How does a small helical protein hold on to a surface that mixes oily and charged groups? Our site, on a DUF2019 domain-containing protein from Desmospora, sets aromatic rings among glutamates, lysines and asparagines. A binder has to cover nonpolar surface while leaving the polar groups with partners or with water.

The target sequence is: MVFRRSVEMYIDACQQQGQAWEKGDYQSANECNKLKVMHLHKLKRSEKGIKALVSLMDHDDPYVKLSAAVHSLPYEETRALKNLQYLQGITGILGFHAETALKEWKKGNLKV

We start from this 63-residue minibinder: MTDDEILRQIVGARRAARDRGEYRGLRAEFENEIPEPLQRAFGLDPAQAARIRRRFRAEVADD

In silico complex, binder last:
Amino acid sequence: MVFRRSVEMYIDACQQQGQAWEKGDYQSANECNKLKVMHLHKLKRSEKGIKALVSLMDHDDPYVKLSAAVHSLPYEETRALKNLQYLQGITGILGFHAETALKEWKKGNLKV
Amino acid sequence: MTDDEILRQIVGARRAARDRGEYRGLRAEFENEIPEPLQRAFGLDPAQAARIRRRFRAEVADD
């Protein structure tokens, strides 16, 4: 019950953050990020939660794919990098965030 | 996508990074020019990039 709700809340936060980014609404984007990270921490407490997170890289929504790829880097690096490389080819703010995540991860600066 | 829409997103990205404390890693890139990744991501030609960069500098001058 709580586990399933955390996945749903994570997905919703990713989608709302994407919408906020496209509007330039940085305050809403940061509020969405706080919610996303809160539910991420709940998922990371178990192997089942981590598997759910990793599986979200296959979600239809590109902002869910982006977030799941970033957060899966410590667990499924090769797959996560592949997804981020694909996403960085998408025009606009989505591609920007994907490229930034790739660069920061390679530098050892990305906090996940 | 219009210049206004692109500018709004770029300014938003800078301010979001600032508010999250992640601005430090991006500070030099955002301080006086649109980051190369943003120019690439939005497919900005030189004339469009120059127009947007001028407005960006004006928009964030007090940040």

Every structure here is a model, and every effect on binding is calculated rather than measured.

At the outset, the binder's first helix runs past target Glu22, Lys23, Gly24, Tyr26 and Asn30. Its second helix lies over target Gly92, Ile93 and Phe96, with a salt bridge from binder Arg40 to target Glu99. Each mutant carries one substitution in the binder and is compared with the template, the best design up to that point.

## Pro37 to Ala

Changing Pro37 to Ala, in the second helix, is predicted to strengthen binding. Proline rests against target Phe96; alanine keeps that contact and also meets target Glu99. Proline lacks a backbone NH and constrains a helix, so removing it may let this segment settle more comfortably. The mutant becomes the template.

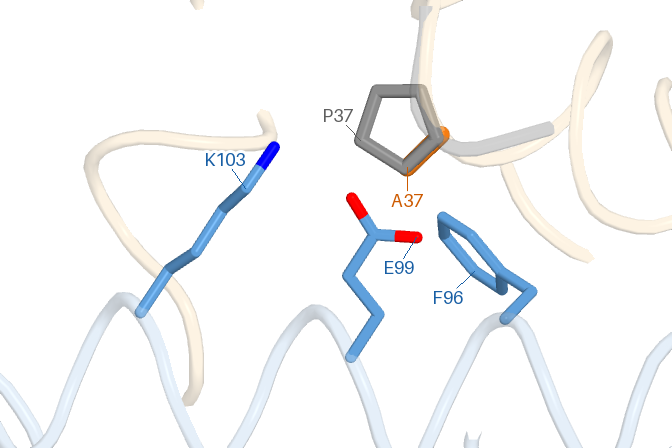
Pro37 to Ala near target Phe96, Glu99 and Lys103, with the old side chain gray, the new one orange and target residues blue. Each close-up shows one of several predicted models, with close polar atoms joined by dashes; some don't hold up in repeat predictions, and the text doesn't count them.

## Arg15 to Gln

Arg15 to Gln, in the first helix, probably ranks worse. Both side chains lie against target Tyr26, so the contacts offer no clear explanation. A positive guanidinium group may suit an aromatic ring better than a neutral amide does. We keep arginine.

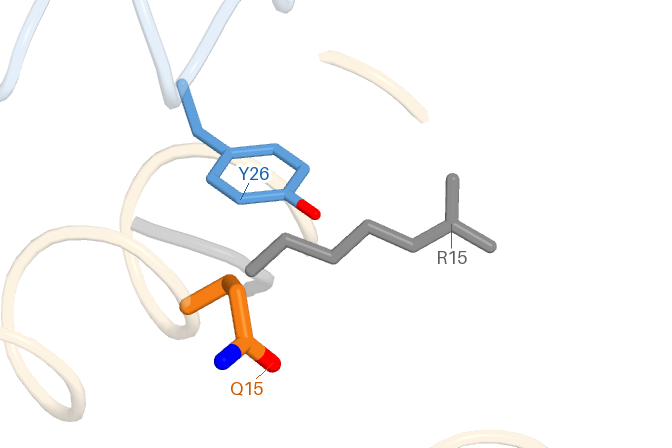
Arg15 to Gln beside target Tyr26.

## Arg24 to Lys

In the loop between these helices, Arg24 to Lys is predicted to be neutral. Neither flexible, positive side chain makes lasting contact with the target. A hydrogen bond appears between the binder's Ala16 backbone and target Asn30, with no evident benefit. The template stands.

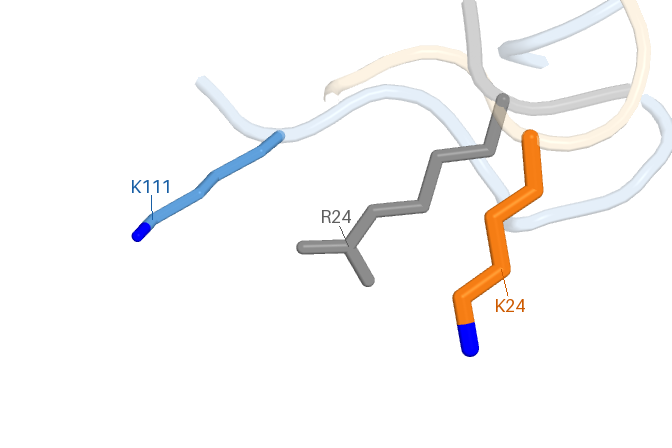
Arg24 to Lys, shown with target Lys111.

## Arg20 to Lys

With Arg20 to Lys, in the first helix, predicted affinity hardly moves. Arginine leans on target Asn30, and lysine lets go. Meanwhile binder Asp19 gains a hydrogen bond to that asparagine and binder Tyr23 meets target His97, perhaps making up the loss. Arginine stays.

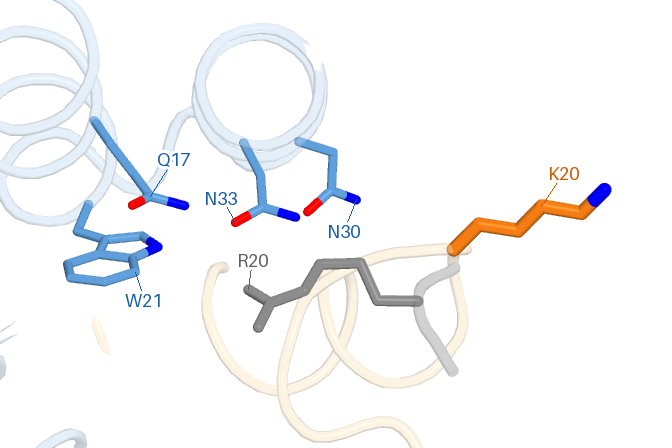
Arg20 to Lys with target Gln17, Trp21, Asn30 and Asn33.

## Arg24 to Tyr

Arg24 to Tyr is predicted to be beneficial. Where arginine has no stable partner, tyrosine just grazes target Glu104. The bond from the binder's Ala16 backbone to target Asn30 appears again, but the neutral Lys24 mutant has it too, so it is unlikely to explain the gain. A stiffer, uncharged ring may suit this loop, though so light a contact settles little. Tyr24 joins the template.

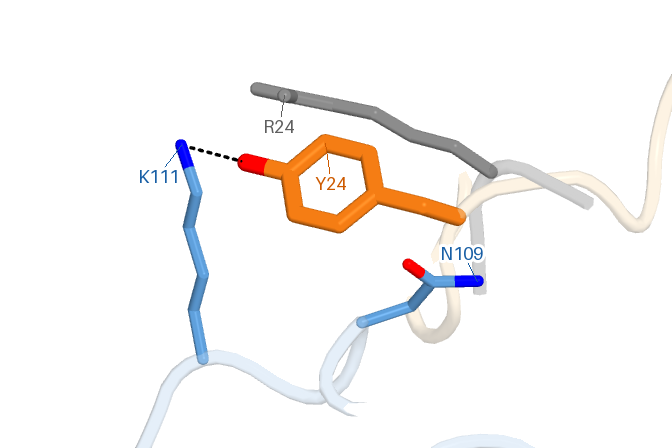
Arg24 to Tyr, shown with target Asn109 and Lys111.

## Arg8 to His

Arg8 to His, early in the first helix, ranks about level with the template. Arginine lies against target Lys23, whereas histidine forms a hydrogen bond to its backbone. The two interactions seem to be worth about the same, and we retain arginine.

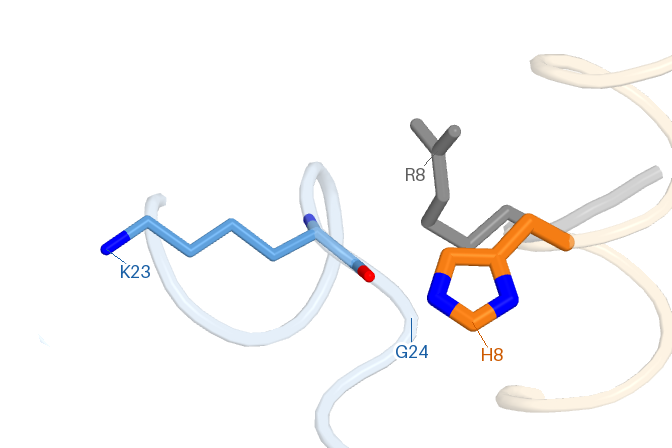
Arg8 to His beside target Lys23 and Gly24.

## Glu22 to Gly

Replacing the binder's loop residue Glu22 with Gly is predicted to weaken binding. Glutamate only brushes target Asn33, and glycine has no persistent contact. Farther away, binder Ala37 loses touch with target Glu99. Glycine frees the backbone, so a looser loop could be the cause. Glutamate remains.

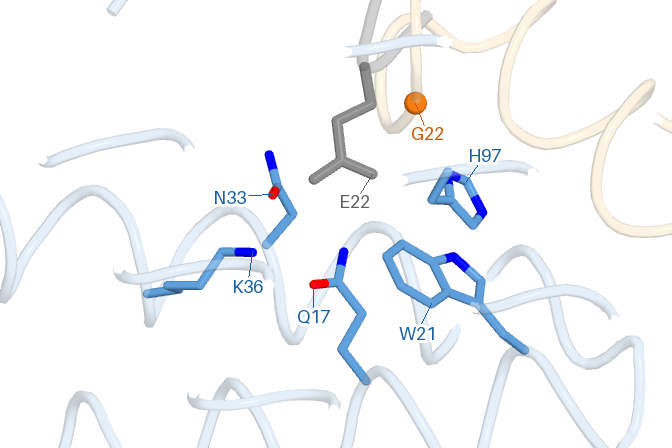
Binder Glu22 to Gly with target Gln17, Trp21, Asn33, Lys36 and His97.

## Ile34 to Leu

Predicted affinity rises with Ile34 to Leu, in the second helix. Isoleucine does not engage the target consistently, but leucine reaches target Phe96. The two are isomers: moving the branch one carbon outward apparently brings nonpolar bulk to the ring. The gain comes even though binder Asp19 leaves target Tyr26 and binder Ala37 leaves target Glu99. We carry Leu34 forward.

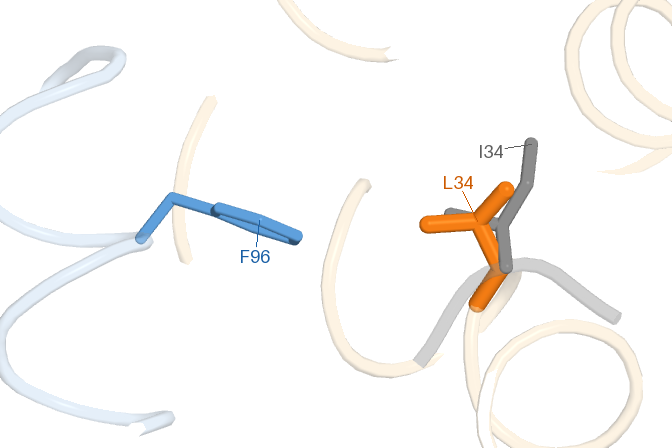
Ile34 to Leu beside target Phe96, with the old binder superimposed on the new pose.

## Ala37 to Val

Ala37 to Val ranks better. In this template alanine touches only target Phe96, while valine also reaches target Glu99 and Lys103. Its extra methyl groups plausibly fill space between the ring and the carbon stems of those charged residues. Elsewhere, binder Arg27 gains a salt bridge to target Glu104, and binder Phe42 meets target Phe96. This mutant is our new template.

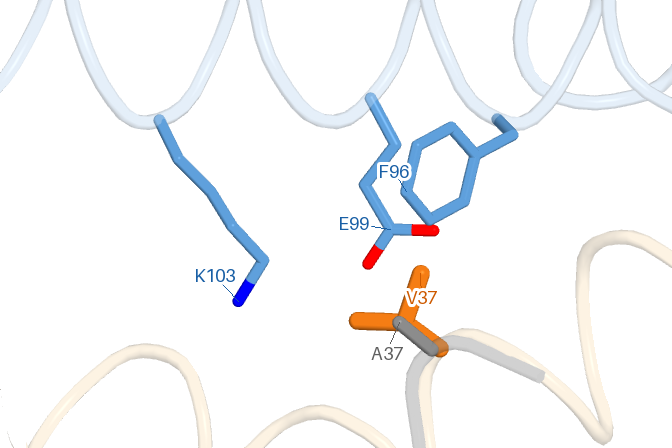
Ala37 to Val with target Phe96, Glu99 and Lys103.

## Ala13 to Leu

Ala13 to Leu, in the first helix, is predicted to be strongly deleterious. Alanine skims target Phe96 and His97; leucine presses against both, and against target Trp21 and Ile93. Binder Tyr24, Phe30 and Leu38 also pick up contacts. Why should more contact be worse? Possibly the space suits only a small residue, and leucine forces the surfaces to rearrange. We keep alanine.

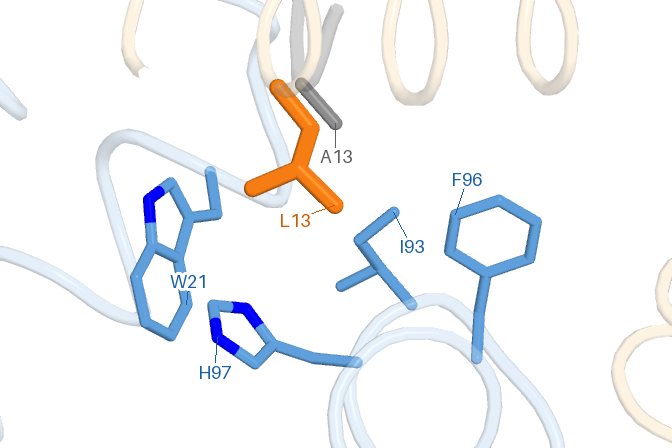
Ala13 to Leu among target Trp21, Ile93, Phe96 and His97.

## Leu38 to Ala

Predicted affinity falls with Leu38 to Ala, in the second helix. Here leucine has no regular target partner, yet alanine touches target Phe96. The first helix changes its grip too. Binder Gln9 abandons target Glu22 for hydrogen bonds to target Tyr26 and the Trp21 backbone, and binder Ala13 replaces Arg15 against that tyrosine. Leucine may therefore help hold the binder's helices in position, and it stays.

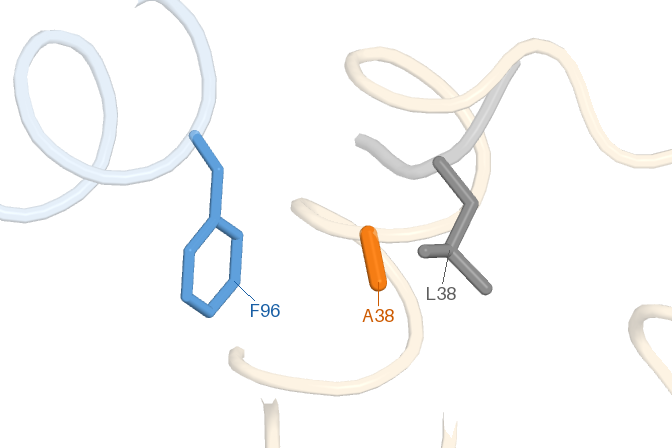
Leu38 to Ala beside target Phe96.

## Glu22 to Gly, with Leu34 and Val37

On the current template, binder Glu22 to Gly again ranks worse. Neither residue keeps contact with the target. Binder Asp19 gains contact with target Tyr26, but the salt bridge from binder Arg27 to target Glu104 disappears. Both results fit an indirect role for glutamate in maintaining the loop's shape, and we leave it in place.

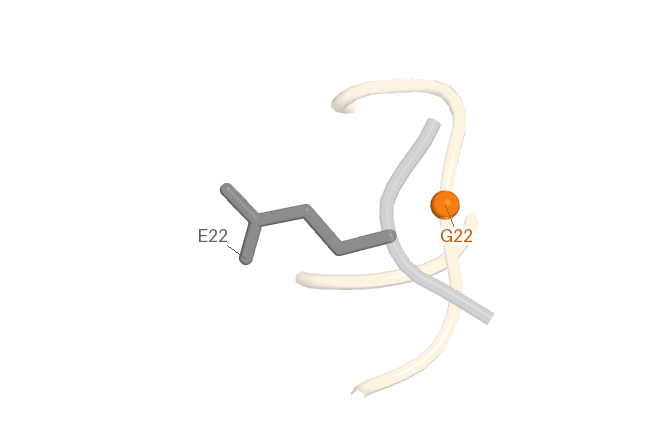
Binder Glu22 to Gly, with no target residue near enough to draw.

## Asp19 to Thr

Asp19 to Thr, in the first helix, is predicted to weaken binding greatly. Aspartate only lightly touches target Tyr26 and Asn30. Threonine sits against the asparagine, and binder Leu26 gains contact with target Phe96. These contacts do not account for the drop; losing the charge, or placing a β-branched residue in this helix, might. The template is unchanged.

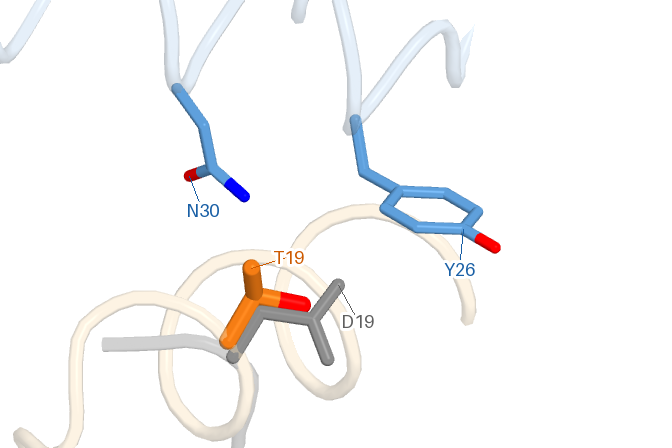
Asp19 to Thr near target Tyr26 and Asn30.

## Gly25 to Thr

Gly25 to Thr leaves predicted affinity essentially unchanged. Neither residue engages the target from this loop position, which appears to tolerate a side chain without profiting from it. We stay with glycine.

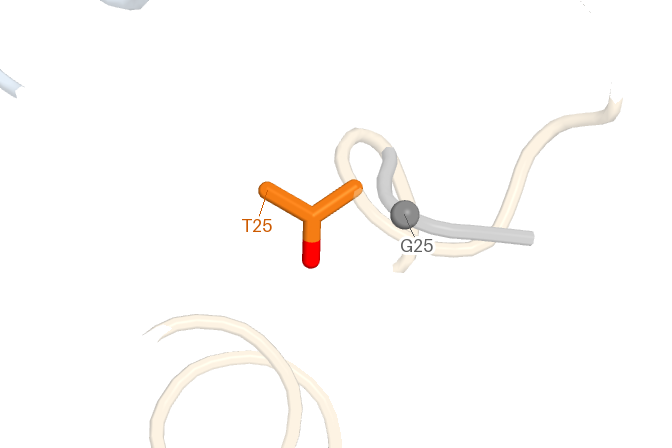
Gly25 to Thr, with no target residue within drawing range.

## Phe42 to Met

Phe42 to Met, in the second helix, ranks far worse. Phenylalanine covers target Gly92, Ile93 and Phe96, and methionine retains only the glycine. Binder Tyr24 also trades target Thr100 for Asn109, and binder Arg27 loses its salt bridge to target Glu104. A flexible chain is presumably a poor replacement for a broad, rigid ring on this nonpolar patch. Phenylalanine is retained.

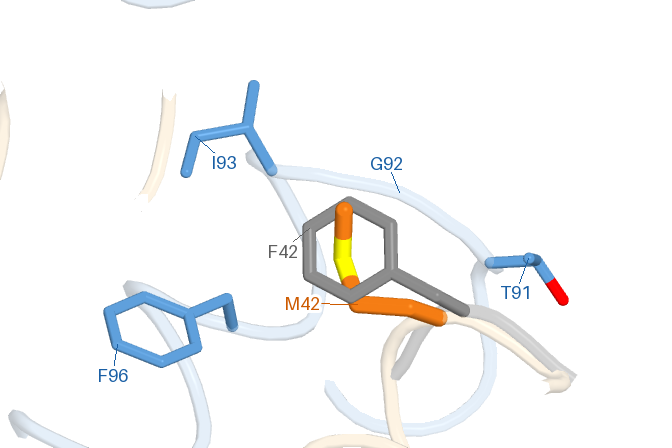
Phe42 to Met with target Thr91, Gly92, Ile93 and Phe96.

## Gln9 to Glu

Predicted affinity falls steeply with Gln9 to Glu, in the first helix. Glutamine donates a hydrogen bond to the backbone of target Glu22 and nestles against that residue and target Ile93. Glutamate keeps the isoleucine contact but moves its hydrogen bond and its other contact to target Gly24. Binder Ala16 loses target Tyr26 and Asn30, and the Arg27 salt bridge to target Glu104 breaks, although binder Phe30 gains target Thr100.

A carboxylate cannot donate to a backbone carbonyl as an amide can, and it brings negative charge toward an acidic residue. Either could displace the helix. We keep glutamine.

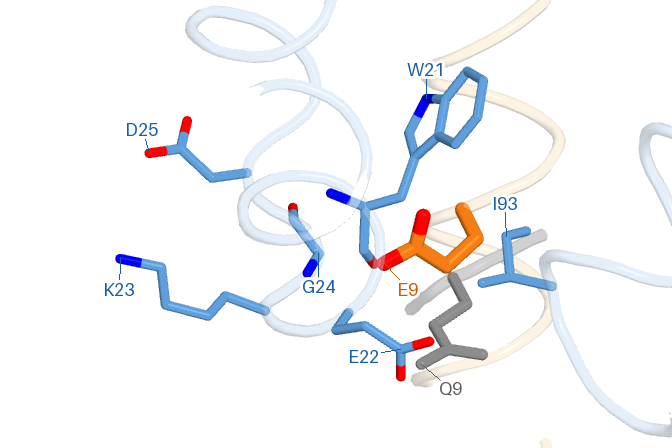
Gln9 to Glu near target Glu22, Gly24, Asp25 and Ile93.

## Leu34 to Ile

Reverting Leu34 to Ile is predicted to be deleterious. The contact with target Phe96 vanishes, along with the salt bridge between binder Arg27 and target Glu104. The comparison now favors leucine in both directions, supporting the idea that its shape reaches the ring better. Leucine stays.

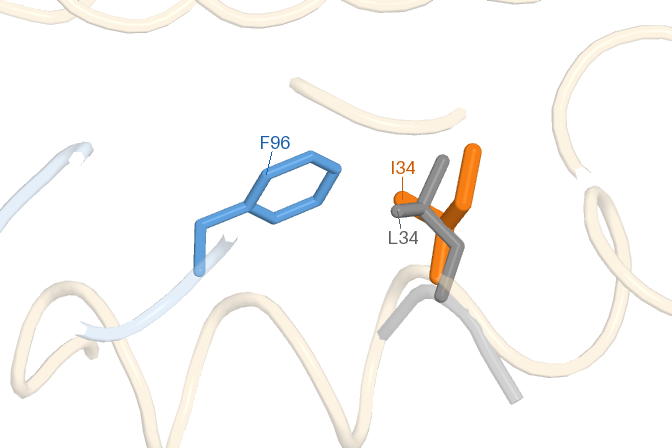
Leu34 to Ile beside target Phe96.

## Arg20 to Asn

Arg20 to Asn is predicted to weaken binding. Arginine now both lies along target Asn30 and forms a hydrogen bond with it; the shorter asparagine keeps only the bond. Binder Asp19 also bonds to that target residue, while the Ala16 backbone lets go. New contacts from binder Tyr24 to target His97 and binder Phe30 to target Thr100 do not compensate. Since lysine is tolerated in an earlier template even without the Asn30 contact, length or positive charge may be what matters. Arginine remains.

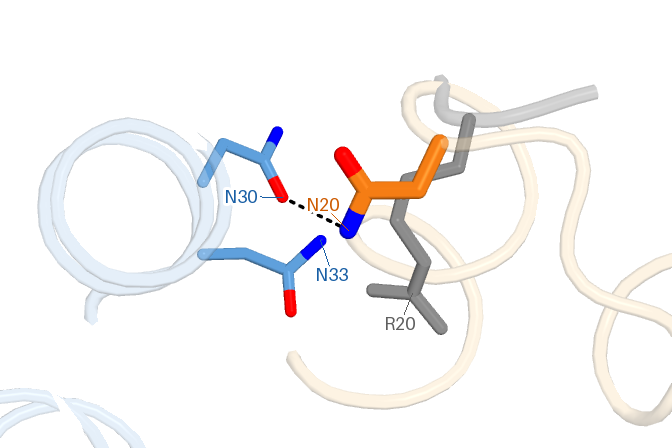
Arg20 to Asn near target Asn30 and Asn33.

## What this target wants

The best design carries Tyr24, Leu34 and Val37. It ranks far better than the starting binder, and its interface is predicted with confidence.

Its sequence is: MTDDEILRQIVGARRAARDRGEYYGLRAEFENELPEVLQRAFGLDPAQAARIRRRFRAEVADD

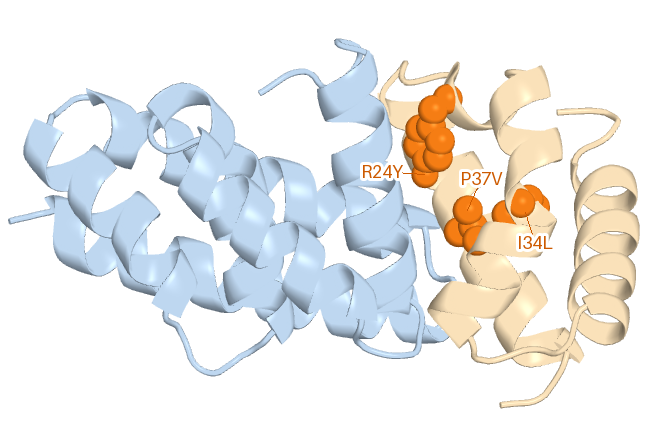
The final complex, with the target pale blue, the binder pale orange and side chains that differ from the start as orange spheres.

The predictions favor a well-fitted nonpolar cover for target Phe96, supplied by binder Ile10, Phe30, Leu34, Val37, Ala41 and Phe42. Among the residues tried, that means leucine at 34, compact valine at 37 and an aromatic ring at 42, which also covers target Gly92 and Ile93.

Around this center, the models favor an amide at binder position 9 for the target's Glu22 backbone, a long positive residue at 20 near target Asn30, and probably arginine at 15 against target Tyr26. Tyrosine is preferred at 24, where it finally rests on target Thr100 and Glu104. Binder Arg27, Glu33 and Arg40 pair with target Glu104, Lys103 and Glu99, respectively, though no substitution tests them directly, and Arg40 also sits near the like charge of Lys103.

The predictions argue against bulk at binder position 13, a carboxylate at 9, threonine at 19, glycine at 22, alanine at 38 and methionine at 42. They favor side chains that fit the available space and preserve the binder's shape over those that simply touch more of the target.